The target is the C-type lectin domain of fowlpox virus putative C-type lectin protein FPV001/FPV260.

Target sequence: CPRDWISHNGICLLSTGEKVGFRQGIQKCEKLGSDMIGKSEEEMKALKNIWTGNDHSRFWVDNRAAASTFDPVNECAYGTRSSVSEVPKVLTSPCSVRRYLVCK

Starting binder: QERRLRRRLRRLRRRERRLQEGYDRAYDRYEDAIIRGRPRAAARARRLANLYEARIDRIAERIQEVRDLLEALA

All structures and binding effects here are computed predictions, not measurements.

The first candidate changes binder R to F at position 46, D to A at 57 and E to F at 61, all in helix 2. R46 lies near target K19, D57 pairs with target R58 and R99 and hydrogen-bonds to Y78, and E61 pairs with target K89. Is predicted affinity enhanced over the parent, the best design so far?

Result: No, greatly diminished, with no reliable pose. Removing both acids without replacing their contacts may outweigh any relief of repulsion at 46.

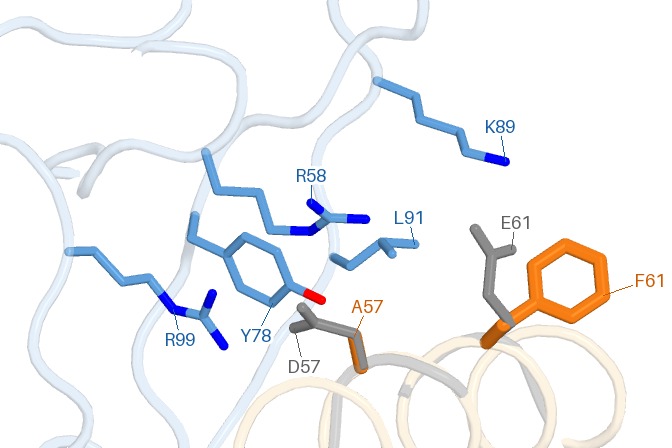
Substitutions at 57 and 61 on the parent's pose, near target R58, K89 and R99 (old side chains gray, new orange, target blue). Dashes in these pictures mark polar contacts in a single prediction; a bond that most other predictions lack is treated as absent in the text.

Can Q to D at position 20, D to M at 24 and E to D at 53 be regarded as beneficial? The old residues touch target P94, S96 and V97, respectively.

Result: No, they are predicted to be severely detrimental. Placement becomes uncertain, and no single substitution can be blamed.

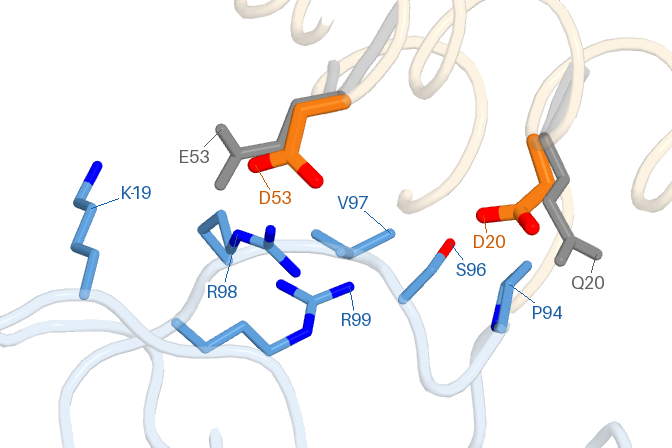
Substitutions at 20 and 53 on the parent's pose, near target P94 and V97.

What do E to I at position 16, D to S at 24 and D to Y at 57 do to affinity? E16 rests on target P94, D24 hydrogen-bonds to target S96, and D57 bridges two target arginines.

Result: They lower predicted affinity sharply, leaving no dependable pose. Tyrosine may be too bulky at 57.

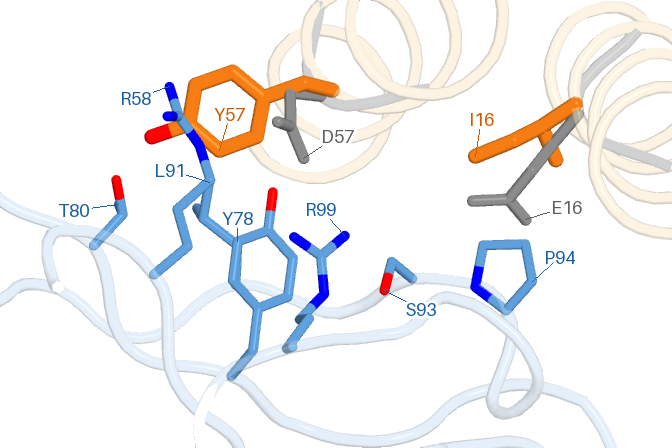
Substitutions at 16 and 57 on the parent's pose, near target R58, Y78 and P94.

In helix 1, Y23 contacts target V97 and the R98 backbone, D24 meets target S96, and Y27 lies against target R98. After Y to A at position 23, D to E at 24 and Y to M at 27, is binding more or less avid?

Result: Far less avid, the model suggests, and docking is unresolved. Losing both rings probably strips packing from this target loop.

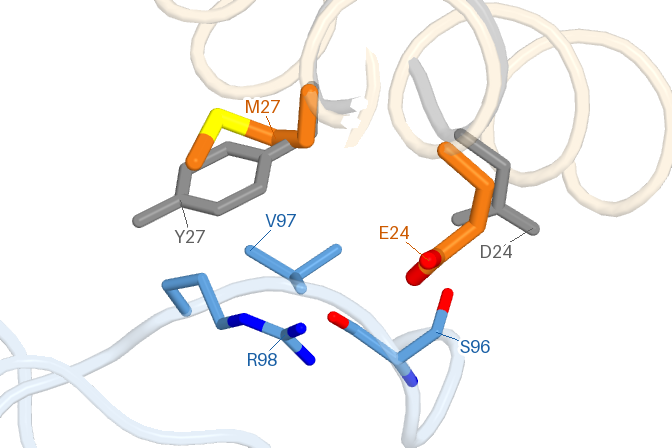
Substitutions at 24 and 27 on the parent's pose, near target S96 and R98.

Only improvements merit the budget. Do Y to F at position 23, A to M at 60 and R to K at 67 qualify? Y23 bonds to the target's R98 backbone, A60 sits against target Y78 and L91, and R67 contacts target F70, E75 and T92.

Result: They don't; predicted binding plunges and the pose is uncertain. Phenylalanine lacks the hydroxyl for hydrogen bonding, and methionine may crowd position 60.

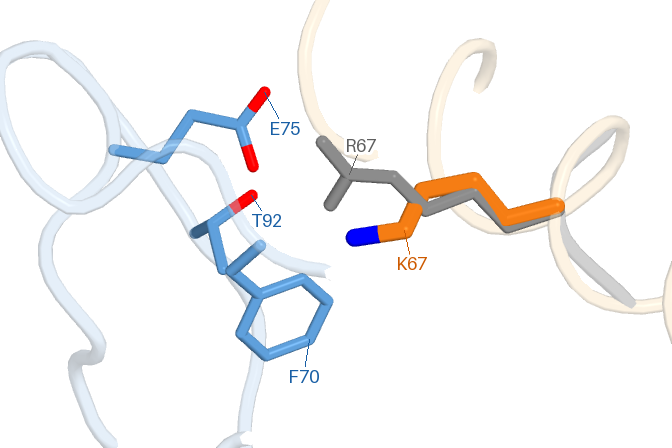
The substitution at 67 on the parent's pose, near target F70, E75 and T92.

Would you keep or drop E to L at position 16, R to L at 46 and I to T at 56? E16 touches target P94, R46 neighbors target K19, and I56 covers target P94 and V97.

Result: Drop them; modelled binding suffers badly, with no trustworthy pose. Polar threonine may suit that nonpolar patch poorly.

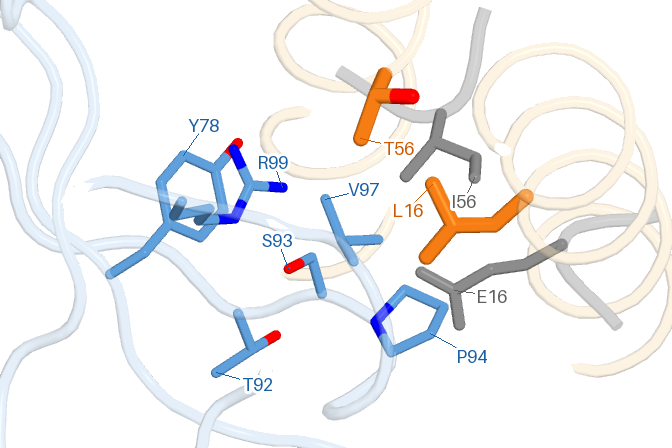
Substitutions at 16 and 56, near target P94 and V97.

Is affinity enhanced by E to S at position 16, E to D at 31 and E to S at 61? These glutamates meet target P94, R98 and K89, respectively.

Result: No, predicted affinity is greatly diminished, and placement is unclear. Shorter side chains may leave both basic partners unpaired.

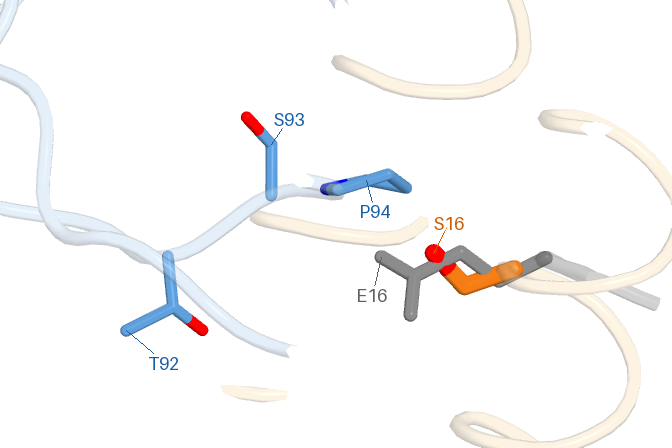
The substitution at 16, near target S93 and P94.

Are Y to E at position 27, D to Q at 57 and E to K at 61 beneficial? Y27 lies on target R98, while the acids pair with target R58, R99 and K89.

Result: No, they are detrimental in the prediction. The binder docks differently: E27 takes over target R58 and R99, Q57 grazes target R98, and K61 has no lasting contact. Relocating the negative charge may drive the shift.

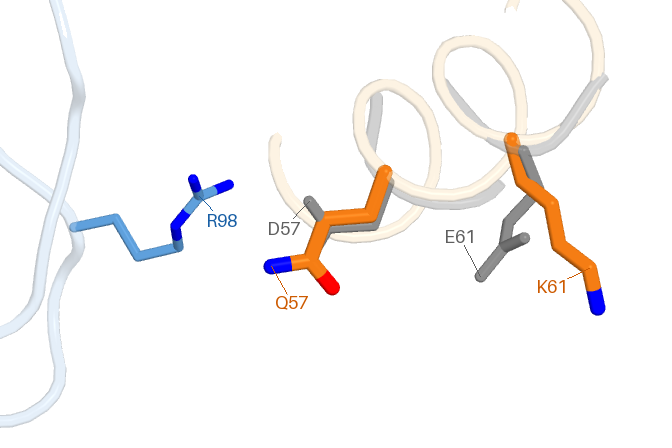
Substitutions at 57 and 61 with the two binders overlaid, near target R98.

What do A to L at position 60, E to V at 61 and R to T at 67 do to affinity? The old residues span target strand positions Y78, K89, L91 and T92, and R67 pairs with target E75.

Result: Computed affinity falls steeply, without a credible pose. Crowding at 60 and two forfeited salt bridges are plausible causes.

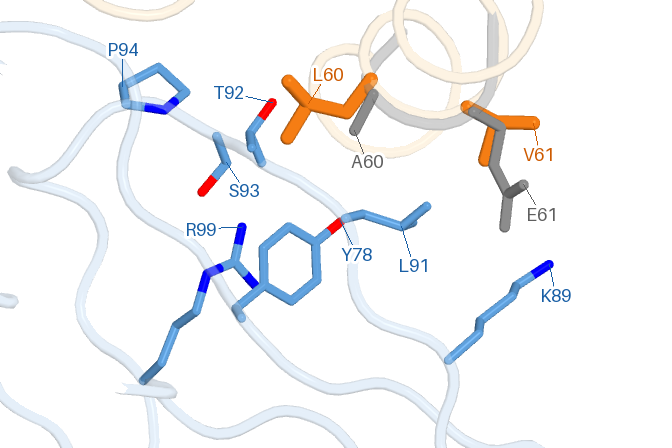
Substitutions at 60 and 61 on the parent's pose, near target Y78, K89 and L91.

After D to N at position 24, A to V at 60 and E to W at 61, is binding more or less avid? D24 bonds to target S96, while A60 and E61 both touch target L91.

Result: Much less avid, by prediction, with no settled pose. Extra bulk may hold helix 2 off the strands.

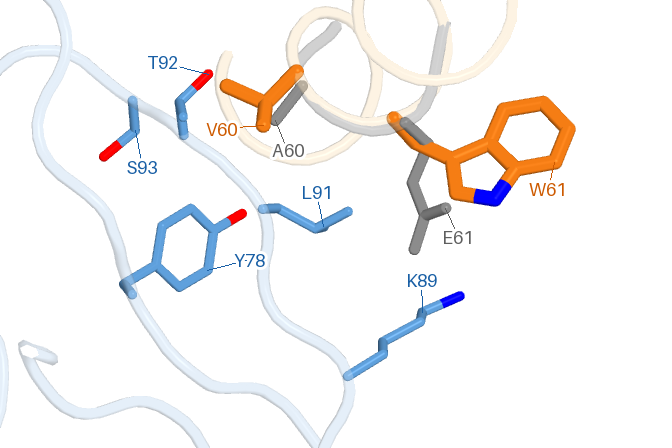
Substitutions at 60 and 61 on the parent's pose, near target K89 and L91.

Do Q to D at position 20, I to K at 63 and R to K at 67 earn a place in the budget? Q20 touches target P94, I63 has no stable contact, and R67 engages target F70, E75 and T92.

Result: They do; predicted binding goes up, and this candidate becomes the parent. K63 pairs with target E75 and hydrogen-bonds to T92, including its backbone. K67 switches its salt bridge to target D71, and D20 adds a hydrogen bond to target S96. Binder R13 and L70 gain contacts with target F70, although D24 loses its bond to target S96 and I56 leaves target P94.

Giving each target acid its own lysine probably helps. D20 and K67 both appeared in poorer candidates, so a group's outcome need not describe each member.

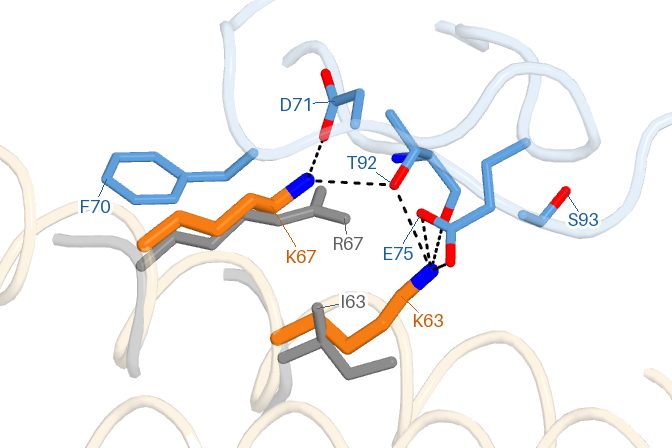
Substitutions at 63 and 67, near target D71, E75 and T92.

Would you keep E to R at position 16, L to F at 70 and E to V at 71? E16 touches target P94 near the like-charged E75; binder L70 and E71 rest on target F70.

Result: Drop them; expected binding suffers heavily and no clear pose emerges. Arginine might compete with binder R13 and K63 for target E75.

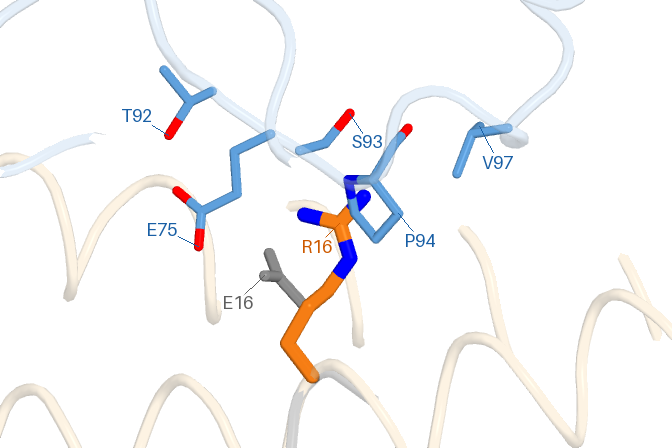
The substitution at 16 on the parent's pose, near target E75 and P94.

Do D to M at position 24, D to H at 57 and E to S at 65 enhance affinity? D24 now only brushes target S96, D57 engages target R58, R99 and Y78, and E65 has no persistent partner.

Result: Yes, predicted affinity is enhanced, making this the new parent. M24 packs against target S96. H57 fits against target R58, Y78 and T80, keeping the hydrogen bond to Y78, while S65 stays uninvolved. Binder Y23 gains packing on target R98, and E53 now pairs with target R58 as well as R99.

Position 57 therefore need not be acidic. A compact polar ring may supply packing while E53 balances the charge, though no substitution is tested alone.

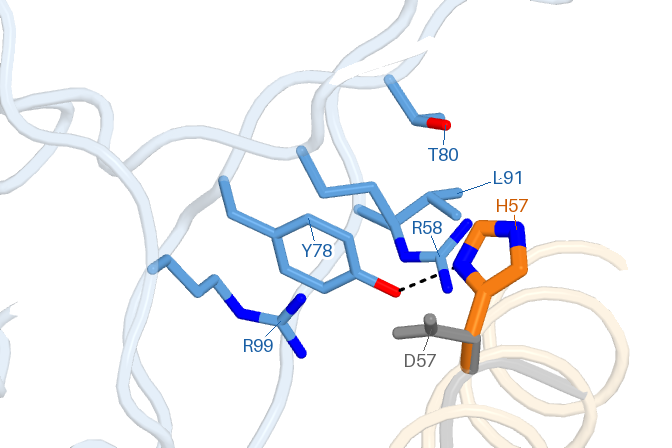
The substitution at 57, near target R58, Y78 and T80.

Can R to Y at position 13, Y to F at 27 and L to F at 70 be considered beneficial? R13 contacts target F70, P72 and E75, Y27 touches target R98, and L70 touches target F70.

Result: No, they are strongly detrimental in the model. Binder Y13 and F70 find no steady partners, F27 moves to target Y78, T92 and S93, and binder Y23, I56 and E71 lose packing. Removing arginine's salt bridge and backbone bond may loosen the arrangement.

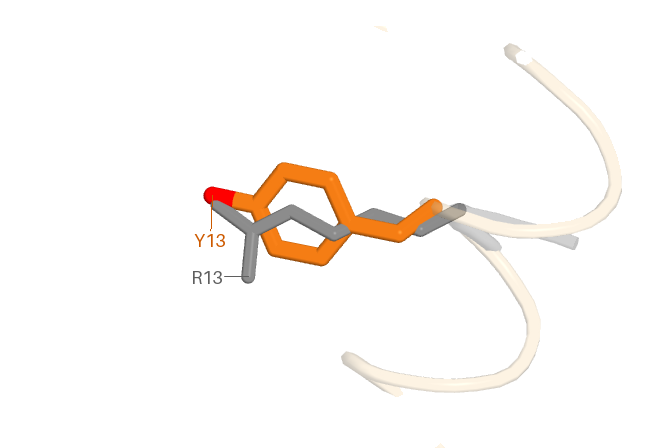
The substitution at 13 with the two binders overlaid and no target residue close enough to draw.

What happens to affinity with Y to D at position 23, E to W at 53 and K to N at 63? Y23 holds target V97 and R98, E53 target R58 and R99, and K63 target E75 and T92.

Result: Predicted affinity drops sharply and the pose changes. D23 pairs with target R58, W53 lies against target S57 and R81 through V84, and N63 disengages. The new contacts apparently cannot replace three anchors.

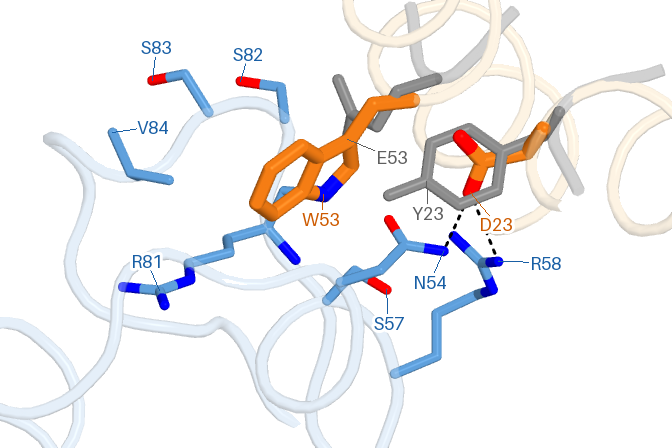
Substitutions at 23 and 53 with the two binders overlaid, near target R58 and R81 through V84.

After A to L at position 54, A to I at 60 and E to D at 71, is binding more or less avid? A54 has no regular contact, A60 touches target Y78 and L91, and E71 touches target F70.

Result: Far less avid, according to the model, with placement unresolved. Position 60 again may lack room.

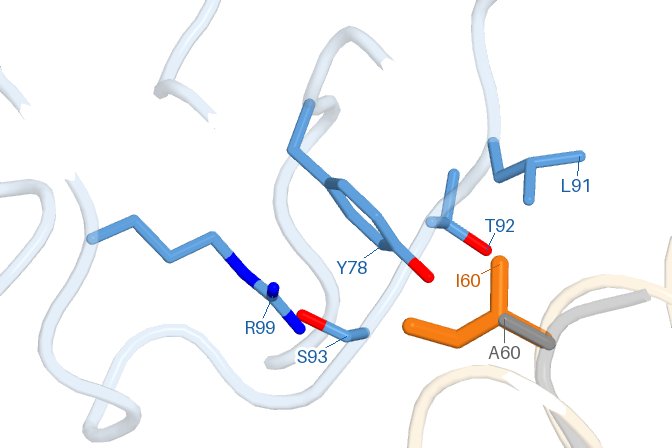
The substitution at 60 on the parent's pose, near target Y78 and L91.

Do E to T at position 16, A to L at 60 and Q to N at 64 merit the budget? E16 touches target P94, while A60 and Q64 both contact target L91.

Result: They don't; computed binding falls steeply, with no convincing pose. Every enlargement at 60 has accompanied a large loss, suggesting crowding, though always alongside other substitutions.

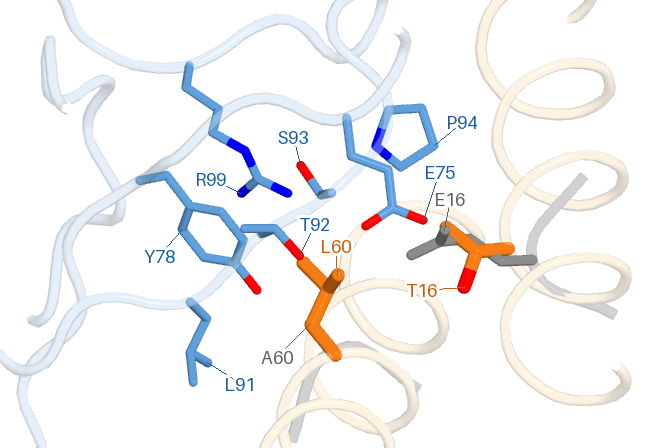
Substitutions at 16 and 60 on the parent's pose, near target Y78, L91 and P94.

Would you keep or drop M to R at position 24, I to V at 56 and K to R at 63? M24 touches target S96, I56 target V97, and K63 target E75 and T92.

Result: Drop them; predicted binding suffers greatly and docking is uncertain. Two substitutions are conservative, and the contacts do not explain so large a loss.

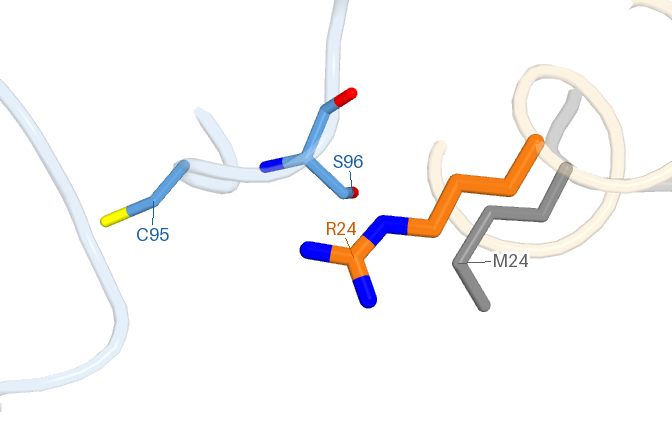
The substitution at 24 on the parent's pose, near target C95 and S96.

The best design carries D20, M24, H57, K63, S65 and K67, and is predicted to bind far better than the start, with a confidently modelled interface.

Final binder: QERRLRRRLRRLRRRERRLDEGYMRAYDRYEDAIIRGRPRAAARARRLANLYEARIHRIAERKQSVKDLLEALA

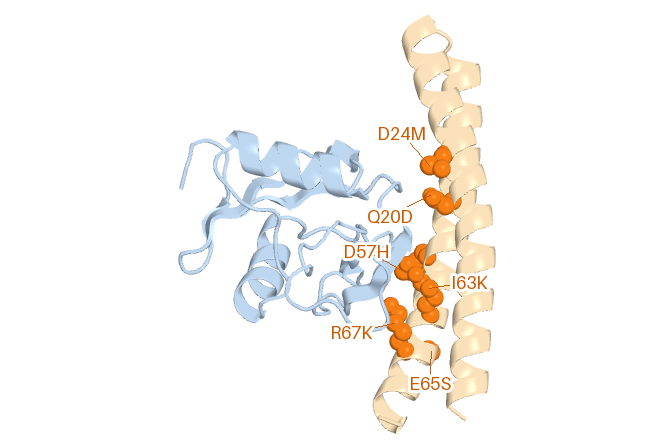
The final complex, with target pale blue, binder pale orange and side chains that differ from the start as orange spheres.

The predictions favor basic binder residues at 13, 63 and 67 facing target E75 and D71, an acid at 53 for target R58 and R99, and a compact hydrogen-bonding ring at 57 against target Y78. Along target P94 through R98, they favor a hydrogen-bond acceptor at binder position 20, tyrosines at 23 and 27, and nonpolar packing at 24 and 56. Binder A60 and Q64 cover target L91, while binder L70 and E71 cover target F70.

They disfavor enlarging A60, replacing E16 or E61, and giving up salt bridges without another residue taking over. Because substitutions always came in groups, each preference remains an inference.